A nanobody interface with a DUF4158 domain-containing protein

The starting design is a nanobody (VHH) modelled against a DUF4158 domain-containing protein from Nocardiopsaceae. All structures and changes in binding described here are computed, not measured.

Target sequence: MPRVLYMQDRRTRETWPFLTLHDDGSLTTDDAQMVKAVPRLRAKLGYSDERVFEYWKTKGNAYVRYFEA

Starting nanobody: QVQLVESGGGSVQAGGSLRLSCAASGSIPSSYTMGWFRQAPGKEREGVAALRLGDGETYYADSVKGRFTVSLDNAKNTVYLQMNSLKPEDTALYYCAASEFKFPYFANPDLIDYWGQGTQVTVSA

Structure prediction before any mutation:
């Protein structure tokens, strides 16, 4: 089954799907910025698509949180 | 090819004010976001405030909202951080940053295109 990582704005509590990791290991997103950011993170960090998916789980900050439902 | 140069850091008593400046050398597209991060000893670098160059949309961390103001002087290619009502917990090394990514992705240090050298802000009780 596909795995979905959600993003939540910490102030408004609005939540939306952020990244989808498919059974074949491919990563997709409907977020236009993440279409550009995923390959950049892969190159900068040396990560696979799956590892980029896991990377975001720890990247919450003062503005947003990320979680797998 | 962009360089960011911060200035205005220093020491101040609690309740005081400081204004940080970040001058950009070179051309930064209006689609970019510029802003400020800070890092206190033993803590991770965190986003403080940001401004999208093209439309002036601003973002603030909750901890500084109402006290800090980010602004842009287009003629000077300079972004400012006005820090009022300073508290000891605001003590940190403050970094100017610029990125093609806007909020909320701007808050991720790994997605920043350009960093300044950092300027120290110290707030005494």
């Amino acid at each position: 089954m596909p795995r979905v990582l959600y993003m939540q704005d910490r102030r408004t509590r609005e939540t939306w799907p952020f990244l989808t990791l498919h059974d074949d290991g491919s990563l997709t997103t409907d977020d236009a910025q993440m279409v550009k950011a995923v390959p950049r993170l892969r190159a900068k960090l040396g990560y696979s698509d799956e590892r980029v998916f896991e990377y975001w789980k720890t990247k919450g900050n003062a503005y947003v949180r990320y979680f797998e439902a | 090819q962009v360089q960011l140069v911060e200035s205005g850091g220093g020491s101040v008593q609690a309740g005081g004010s400081l204004r940080l400046s970040c001058a950009a050398s070179g051309s930064i597209p209006s689609s970019y976001t510029m802003g400020w991060f800070r890092q206190a000893p033993g803590k991770e670098r965190e986003g403080v405030a940001a401004l999208r160059l093209g439309d002036g949309e601003t973002y603030y961390a909750d901890s500084v909202k109402g006290r800090f103001t980010v602004s842009l002087d287009n003629a000077k290619n300079t972004v400012y951080l006005q820090m009022n009502s300073l508290k000891p917990e605001d003590t940190a090394l403050y970094y100017c940053a610029a990125s093609e990514f806007k909020f909320p992705y701007f808050a991720n240090p790994d997605l920043i295109d350009y960093w300044g050298q950092g300027t120290q802000v110290t707030v005494s009780a």

Numbering is sequential along each chain and follows no antibody scheme. The nanobody meets the target mainly through CDR3. On the target's helices, binder Phe101 lies against Gln33, Lys36, Ala37 and Arg40, and binder Leu111 against Ala37, Leu41 and Trp56. Binder Tyr105 reaches between helix and strands, while Glu100 and Asp113 form salt bridges with target Arg40. Both CDR3 and the framework touch a target loop at Tyr63. Each variant is compared with the reference, the best design so far, initially this one.

1. D110L+I112R+D113P alters the end of CDR3. Asp110 hydrogen-bonds to target Lys44 and Tyr55, Asp113 pairs with target Arg40, and Ile112 has no stable partner. Predicted binding deteriorates sharply. The variant cannot be placed reliably, plausibly because two acidic groups are lost and a positive charge is added near a basic helix, although proline could also distort the loop.

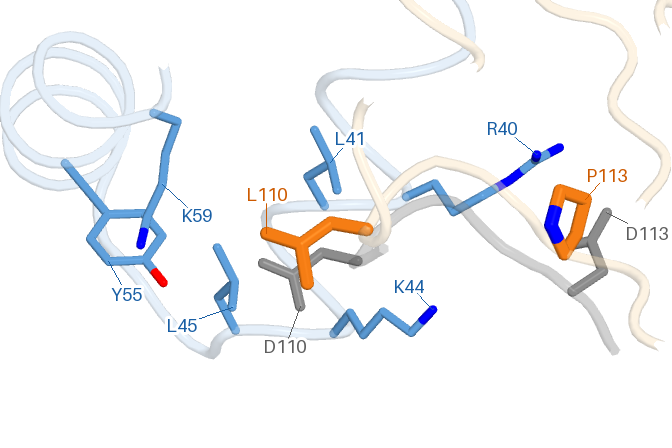
D110L and D113P near target Arg40, Lys44 and Tyr55, with old side chains in gray, new ones in orange and target residues in blue. Dashes in these pictures mark polar contacts in a single prediction; a bond that most other predictions lack is treated as absent in the text.

2. F101N+F103Y+P109I replaces Phe101 on the target helix, Phe103 against target Tyr63, and Pro109, which grazes target Lys44. Should the binder carry these mutations, its affinity is expected to fall. No dependable binding arrangement emerges. A small polar asparagine may cover the helix poorly, but its effect is not isolated.

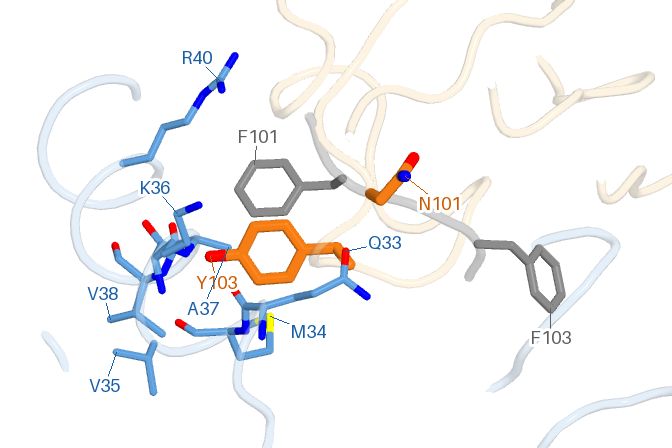
F103Y and F101N, superimposed on the reference pose, with target Gln33, Lys36, Ala37 and Arg40.

3. F101Y+K102I+I112V adds a hydroxyl to the helix-facing ring, shortens the non-contacting Ile112, and replaces Lys102, which touches target Gln33 and makes a backbone hydrogen bond to it. This binder is predicted to underperform the reference. Its position on the target is uncertain, so no particular contact accounts for the loss.

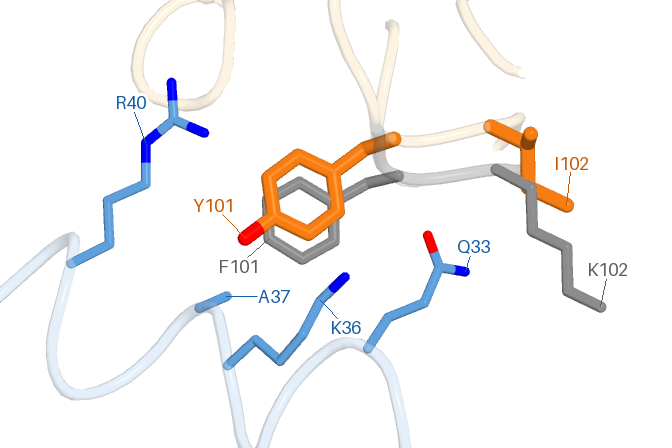
F101Y and K102I beside target Gln33, Lys36, Ala37 and Arg40.

4. F101H+P109I+D110N changes Phe101 on the helix, Pro109 near target Lys44, and Asp110, the partner of target Lys44 and Tyr55. The variant is modelled as a much weaker binder, with no well-defined pose. Histidine offers less nonpolar surface than phenylalanine and asparagine lacks aspartate's charge, and either could contribute.

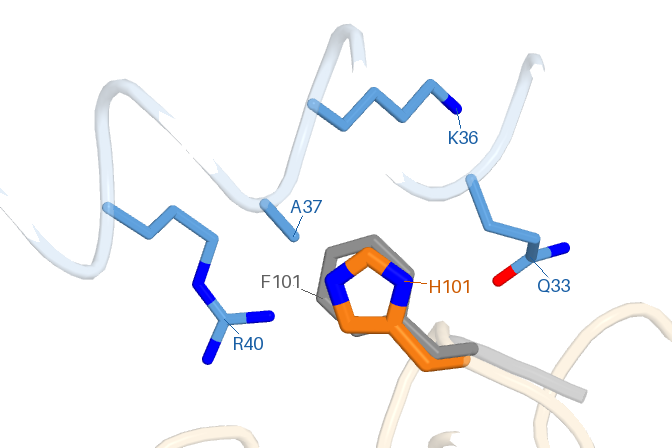
F101H with target Gln33, Lys36, Ala37 and Arg40.

5. F101L+K102H+I112T replaces two neighbours of target Gln33, Phe101 and Lys102, along with Ile112, which has no regular contact. Computed binding deteriorates, and the complex is not confidently placed. Leucine is hydrophobic but may not reproduce the packing of a flat ring; the accompanying mutations leave this tentative.

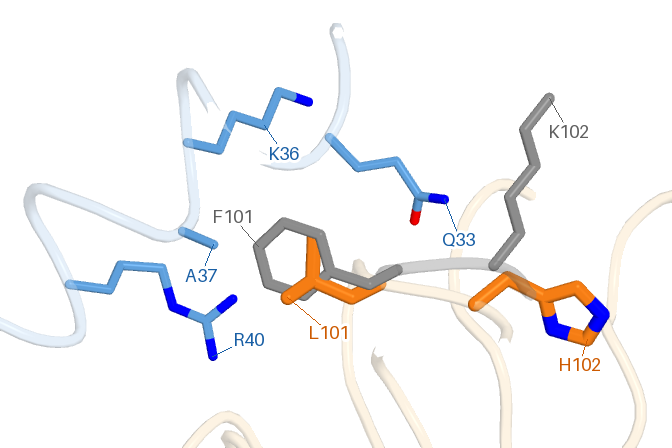
F101L and K102H near target Gln33, Lys36, Ala37 and Arg40.

6. K102V alone removes the long, charged side chain lying against target Gln33. With this mutation, affinity is expected to hold steady, and the reference is retained. Val102 loses the packing but keeps the backbone hydrogen bond, while other contacts are gained and lost around the interface. The lysine side chain therefore seems dispensable, as a main-chain interaction would allow.

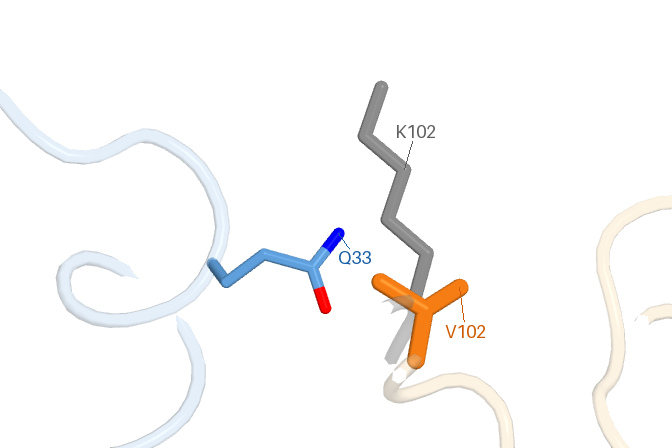
K102V next to target Gln33.

7. F103Q+A107E+P109L replaces Phe103 and Ala107, both resting on target Tyr63, and Pro109 at the edge of target Lys44. The binder is predicted to outbind the reference by a wide margin, and all three mutations are carried forward. Glu107 now lies against target Asn61, while Gln103 and Leu109 only brush target Gln33 and Lys44, respectively. Binder Tyr105 gains contact with target Trp56, and framework Tyr59 meets target Tyr63, which loses its backbone hydrogen bond with binder Ala61. More polar side chains and the removal of a proline may let CDR3 settle differently, but no single mutation can take the credit.

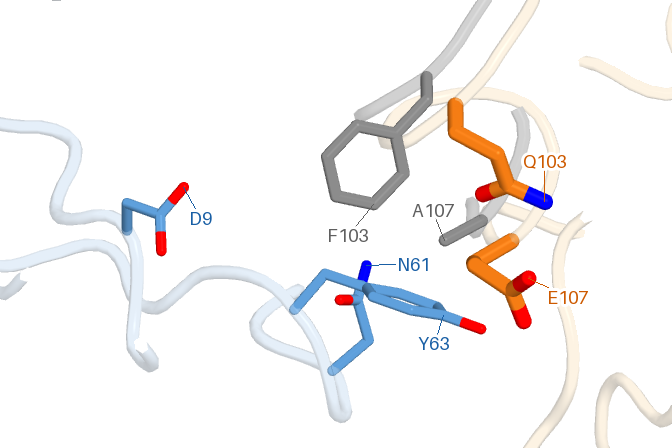
A107E and F103Q with target Asp9, Asn61 and Tyr63.

8. E100Q+P104L+L111N alters Glu100, paired with target Arg40; Pro104, against target Val64; and Leu111, among target Ala37, Leu41 and Trp56. This variant of the new reference is predicted to be a far weaker binder. It has no reliable pose. Neutralizing a salt bridge, loosening the backbone and putting an amide on a hydrophobic patch are all plausible costs.

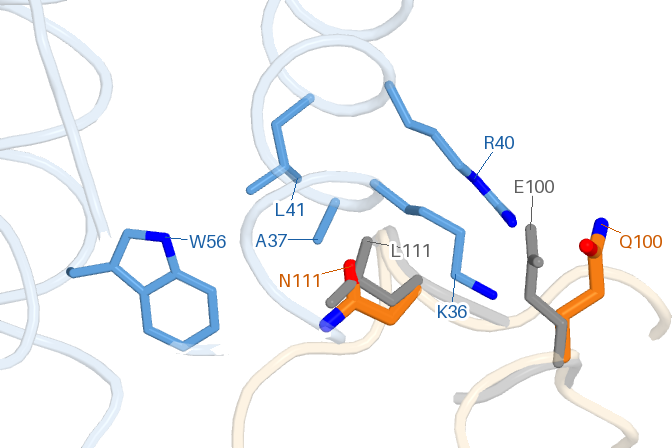
L111N and E100Q, overlaid on the reference pose, with target Ala37, Arg40, Leu41 and Trp56.

9. K102R+E107V+L109M changes the residues beside target Gln33, Asn61 and Lys44, respectively. Modelled binding deteriorates. Arg102 keeps the backbone hydrogen bond but loses the packing on Gln33, while Val107 and Met109 retain their predecessors' contacts. Because K102V lost the same packing without evident penalty, the contacts do not explain the decline.

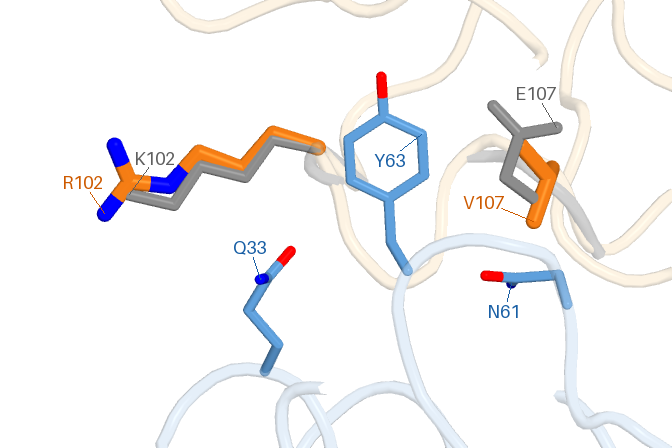
K102R and E107V with target Gln33, Asn61 and Tyr63.

10. F101D+K102Y+E107H replaces Phe101 and Lys102 on the target helix and Glu107 at target Asn61. Should the binder carry this set, its predicted affinity falls steeply. No trustworthy pose is obtained. Despite target Lys36 and Arg40 nearby, aspartate may be a poor substitute for nonpolar packing, though the other mutations could share responsibility.

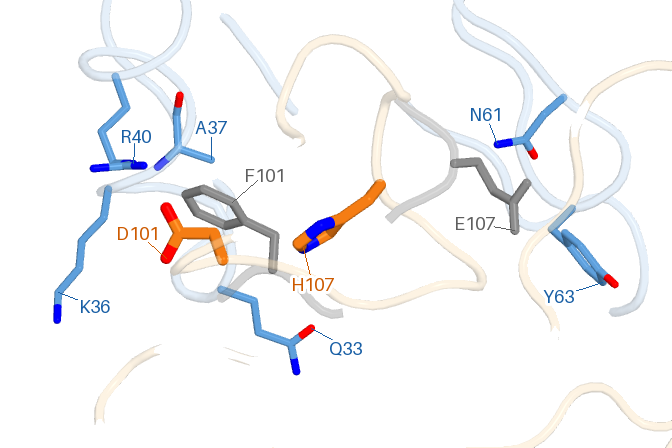
F101D and E107H with target Lys36, Arg40, Asn61 and Tyr63.

11. Y105S removes a ring that contacts target Met7, Phe18, Asp31, Gln33, Met34 and Trp56, from a residue that also hydrogen-bonds to Asp31. The binder is predicted to underperform the reference severely and can no longer be placed with confidence. Serine keeps a hydroxyl but is presumably too short to fill this largely hydrophobic site or reach Asp31, which suggests that Tyr105 is an anchor.

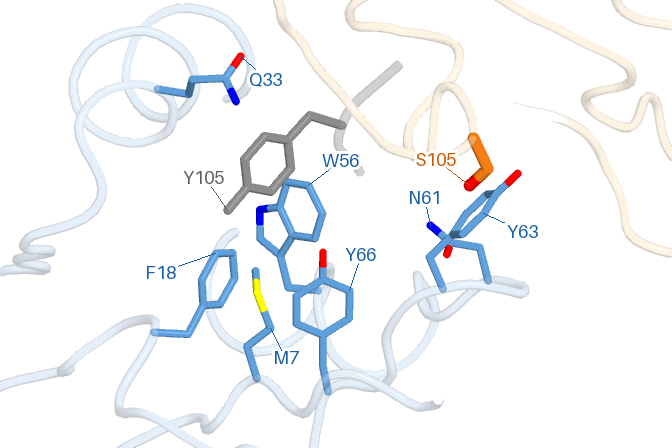
Y105S, superimposed on the reference pose, among target Met7, Phe18, Gln33 and Trp56.

12. Y105F+L111F+D113S changes Tyr105, hydrogen-bonded to target Asp31; Leu111, on the patch around target Leu41; and Asp113, paired with target Arg40. The variant is computed to be a much weaker binder, and its placement is unresolved. The missing hydroxyl, the missing charge or crowding by the larger Phe111 could each be responsible.

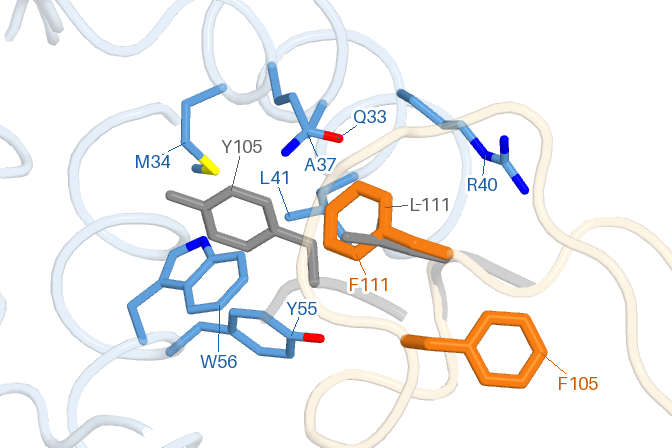
L111F and Y105F with target Met34, Ala37, Leu41 and Trp56.

13. R52I replaces a CDR2 arginine that makes no persistent contact with the target. Predicted binding improves, and the mutation joins the reference. Ile52 has no stable target contact either, but binder Gln103 now rests on target Tyr63 in place of binder Tyr59. The effect is probably indirect, perhaps through altered support for CDR3 or less positive charge near a basic target surface.

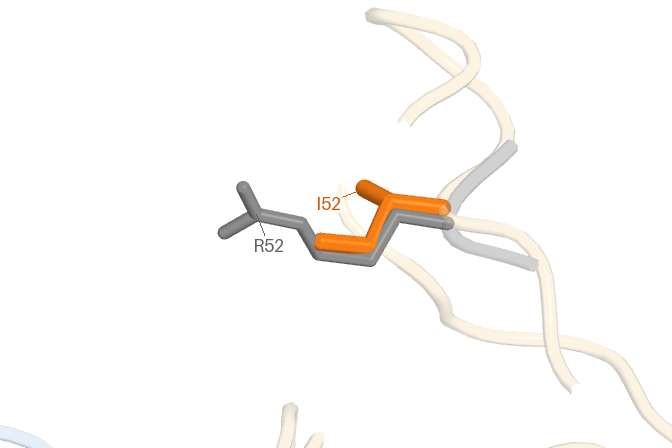
R52I, with no target residue close enough to be drawn.

14. F101D+K102T+Q103F changes Phe101 on the helix, Lys102 with its backbone bond to target Gln33, and Gln103 on target Tyr63. With these mutations, affinity is expected to fall greatly. The pose is indeterminate. Both variants containing Asp101 thus fare badly, consistent with a need for nonpolar contact there, although neither isolates it.

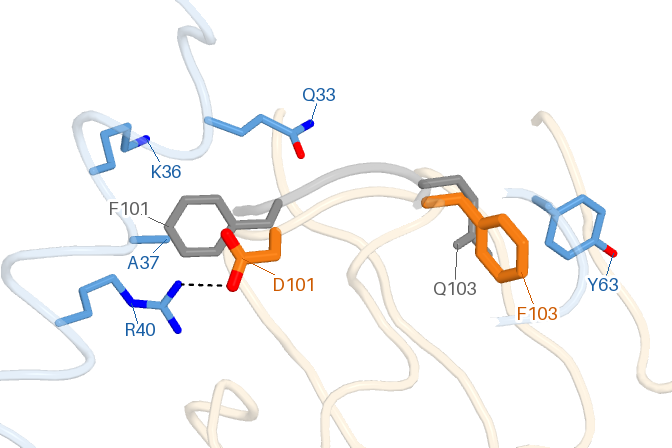
F101D and Q103F with target Gln33, Lys36, Ala37 and Tyr63.

15. E100W replaces a glutamate that, in the current reference, forms salt bridges with both target Lys36 and Arg40. The binder is predicted to underperform the reference. Trp100 lies against target Gln33 and Lys36, and binder Tyr60 and Pro104 gain contacts with target Tyr63 and Met7, respectively. These additions apparently fail to repay the loss of charge pairing.

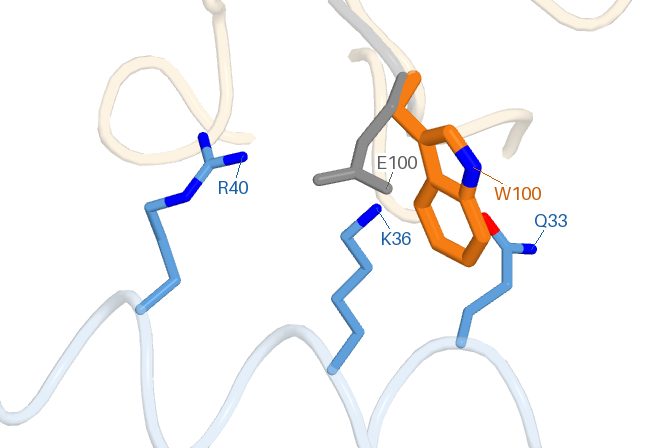
E100W beside target Gln33, Lys36 and Arg40.

16. P104V exchanges the proline against target Val64 for a residue of similar size. The variant is modelled as a far weaker binder. Val104 still touches Val64, and binder Tyr60 gains a backbone hydrogen bond to target Tyr63, but binder Tyr105 and Glu107 lose their packing on target Asp31 and Tyr63, respectively. Proline's restricted backbone probably helps to position these neighbours.

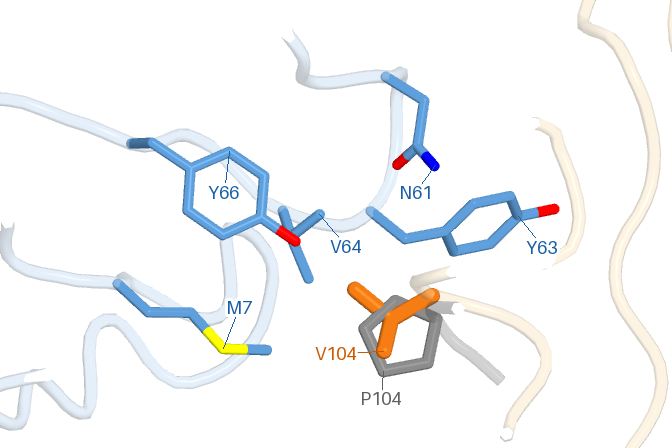
P104V with target Met7, Tyr63 and Val64.

17. F101I alone replaces the ring lying across target Gln33, Lys36 and Ala37. Predicted binding deteriorates markedly. Ile101 makes only glancing contact with target Gln33, Ala37 and Arg40, and binder Gln103 loses its packing on target Tyr63. A shorter, β-branched side chain seems unable to cover the helix as phenylalanine does, so hydrophobicity alone appears insufficient.

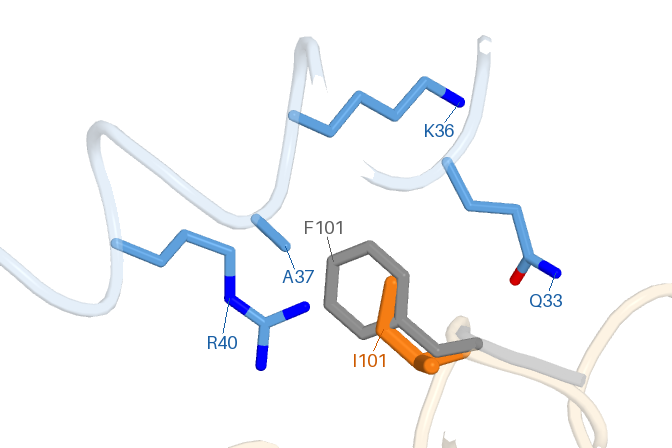
F101I with target Gln33, Lys36, Ala37 and Arg40.

The best design overall is variant 13, which carries R52I+F103Q+A107E+P109L. It is predicted to bind far better than the starting nanobody, and its interface is modelled with moderate confidence.

Final nanobody: QVQLVESGGGSVQAGGSLRLSCAASGSIPSSYTMGWFRQAPGKEREGVAALILGDGETYYADSVKGRFTVSLDNAKNTVYLQMNSLKPEDTALYYCAASEFKQPYFENLDLIDYWGQGTQVTVSA

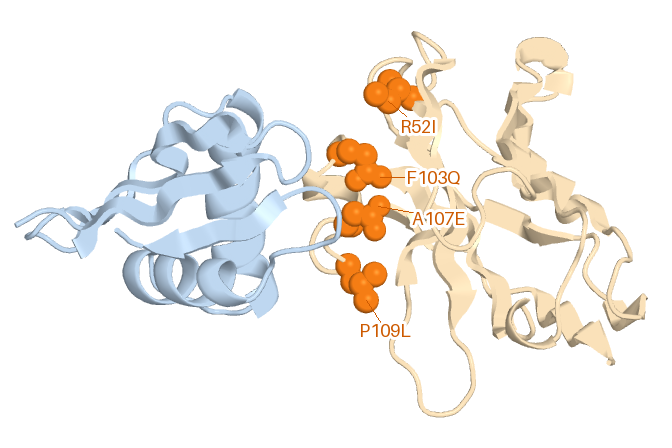
The final complex, with the target in pale blue, the binder in pale orange and the side chains that differ from the start as orange spheres.

Against this target, the predictions favor a CDR3 built around Phe101, whose flat ring covers the helix, Tyr105, which fills a largely hydrophobic site and hydrogen-bonds to target Asp31, and Pro104, which probably shapes the loop between them. They also favor an acidic residue at binder position 100, facing target Lys36 and Arg40. Single mutations support each of these preferences. Keeping binder Leu111 on the hydrophobic patch, Asp110 at target Lys44 and Tyr55, and Asp113 at target Arg40 is supported only by contacts and combined mutations.

The predictions further favor Gln103, Glu107 and Leu109 as a set, and isoleucine over arginine at position 52, outside the direct interface, while position 102 tolerates valine. They disfavor shrinking the aromatic anchors, replacing Pro104 on the basis of size alone, and trading the acidic partners of the basic helix for added bulk.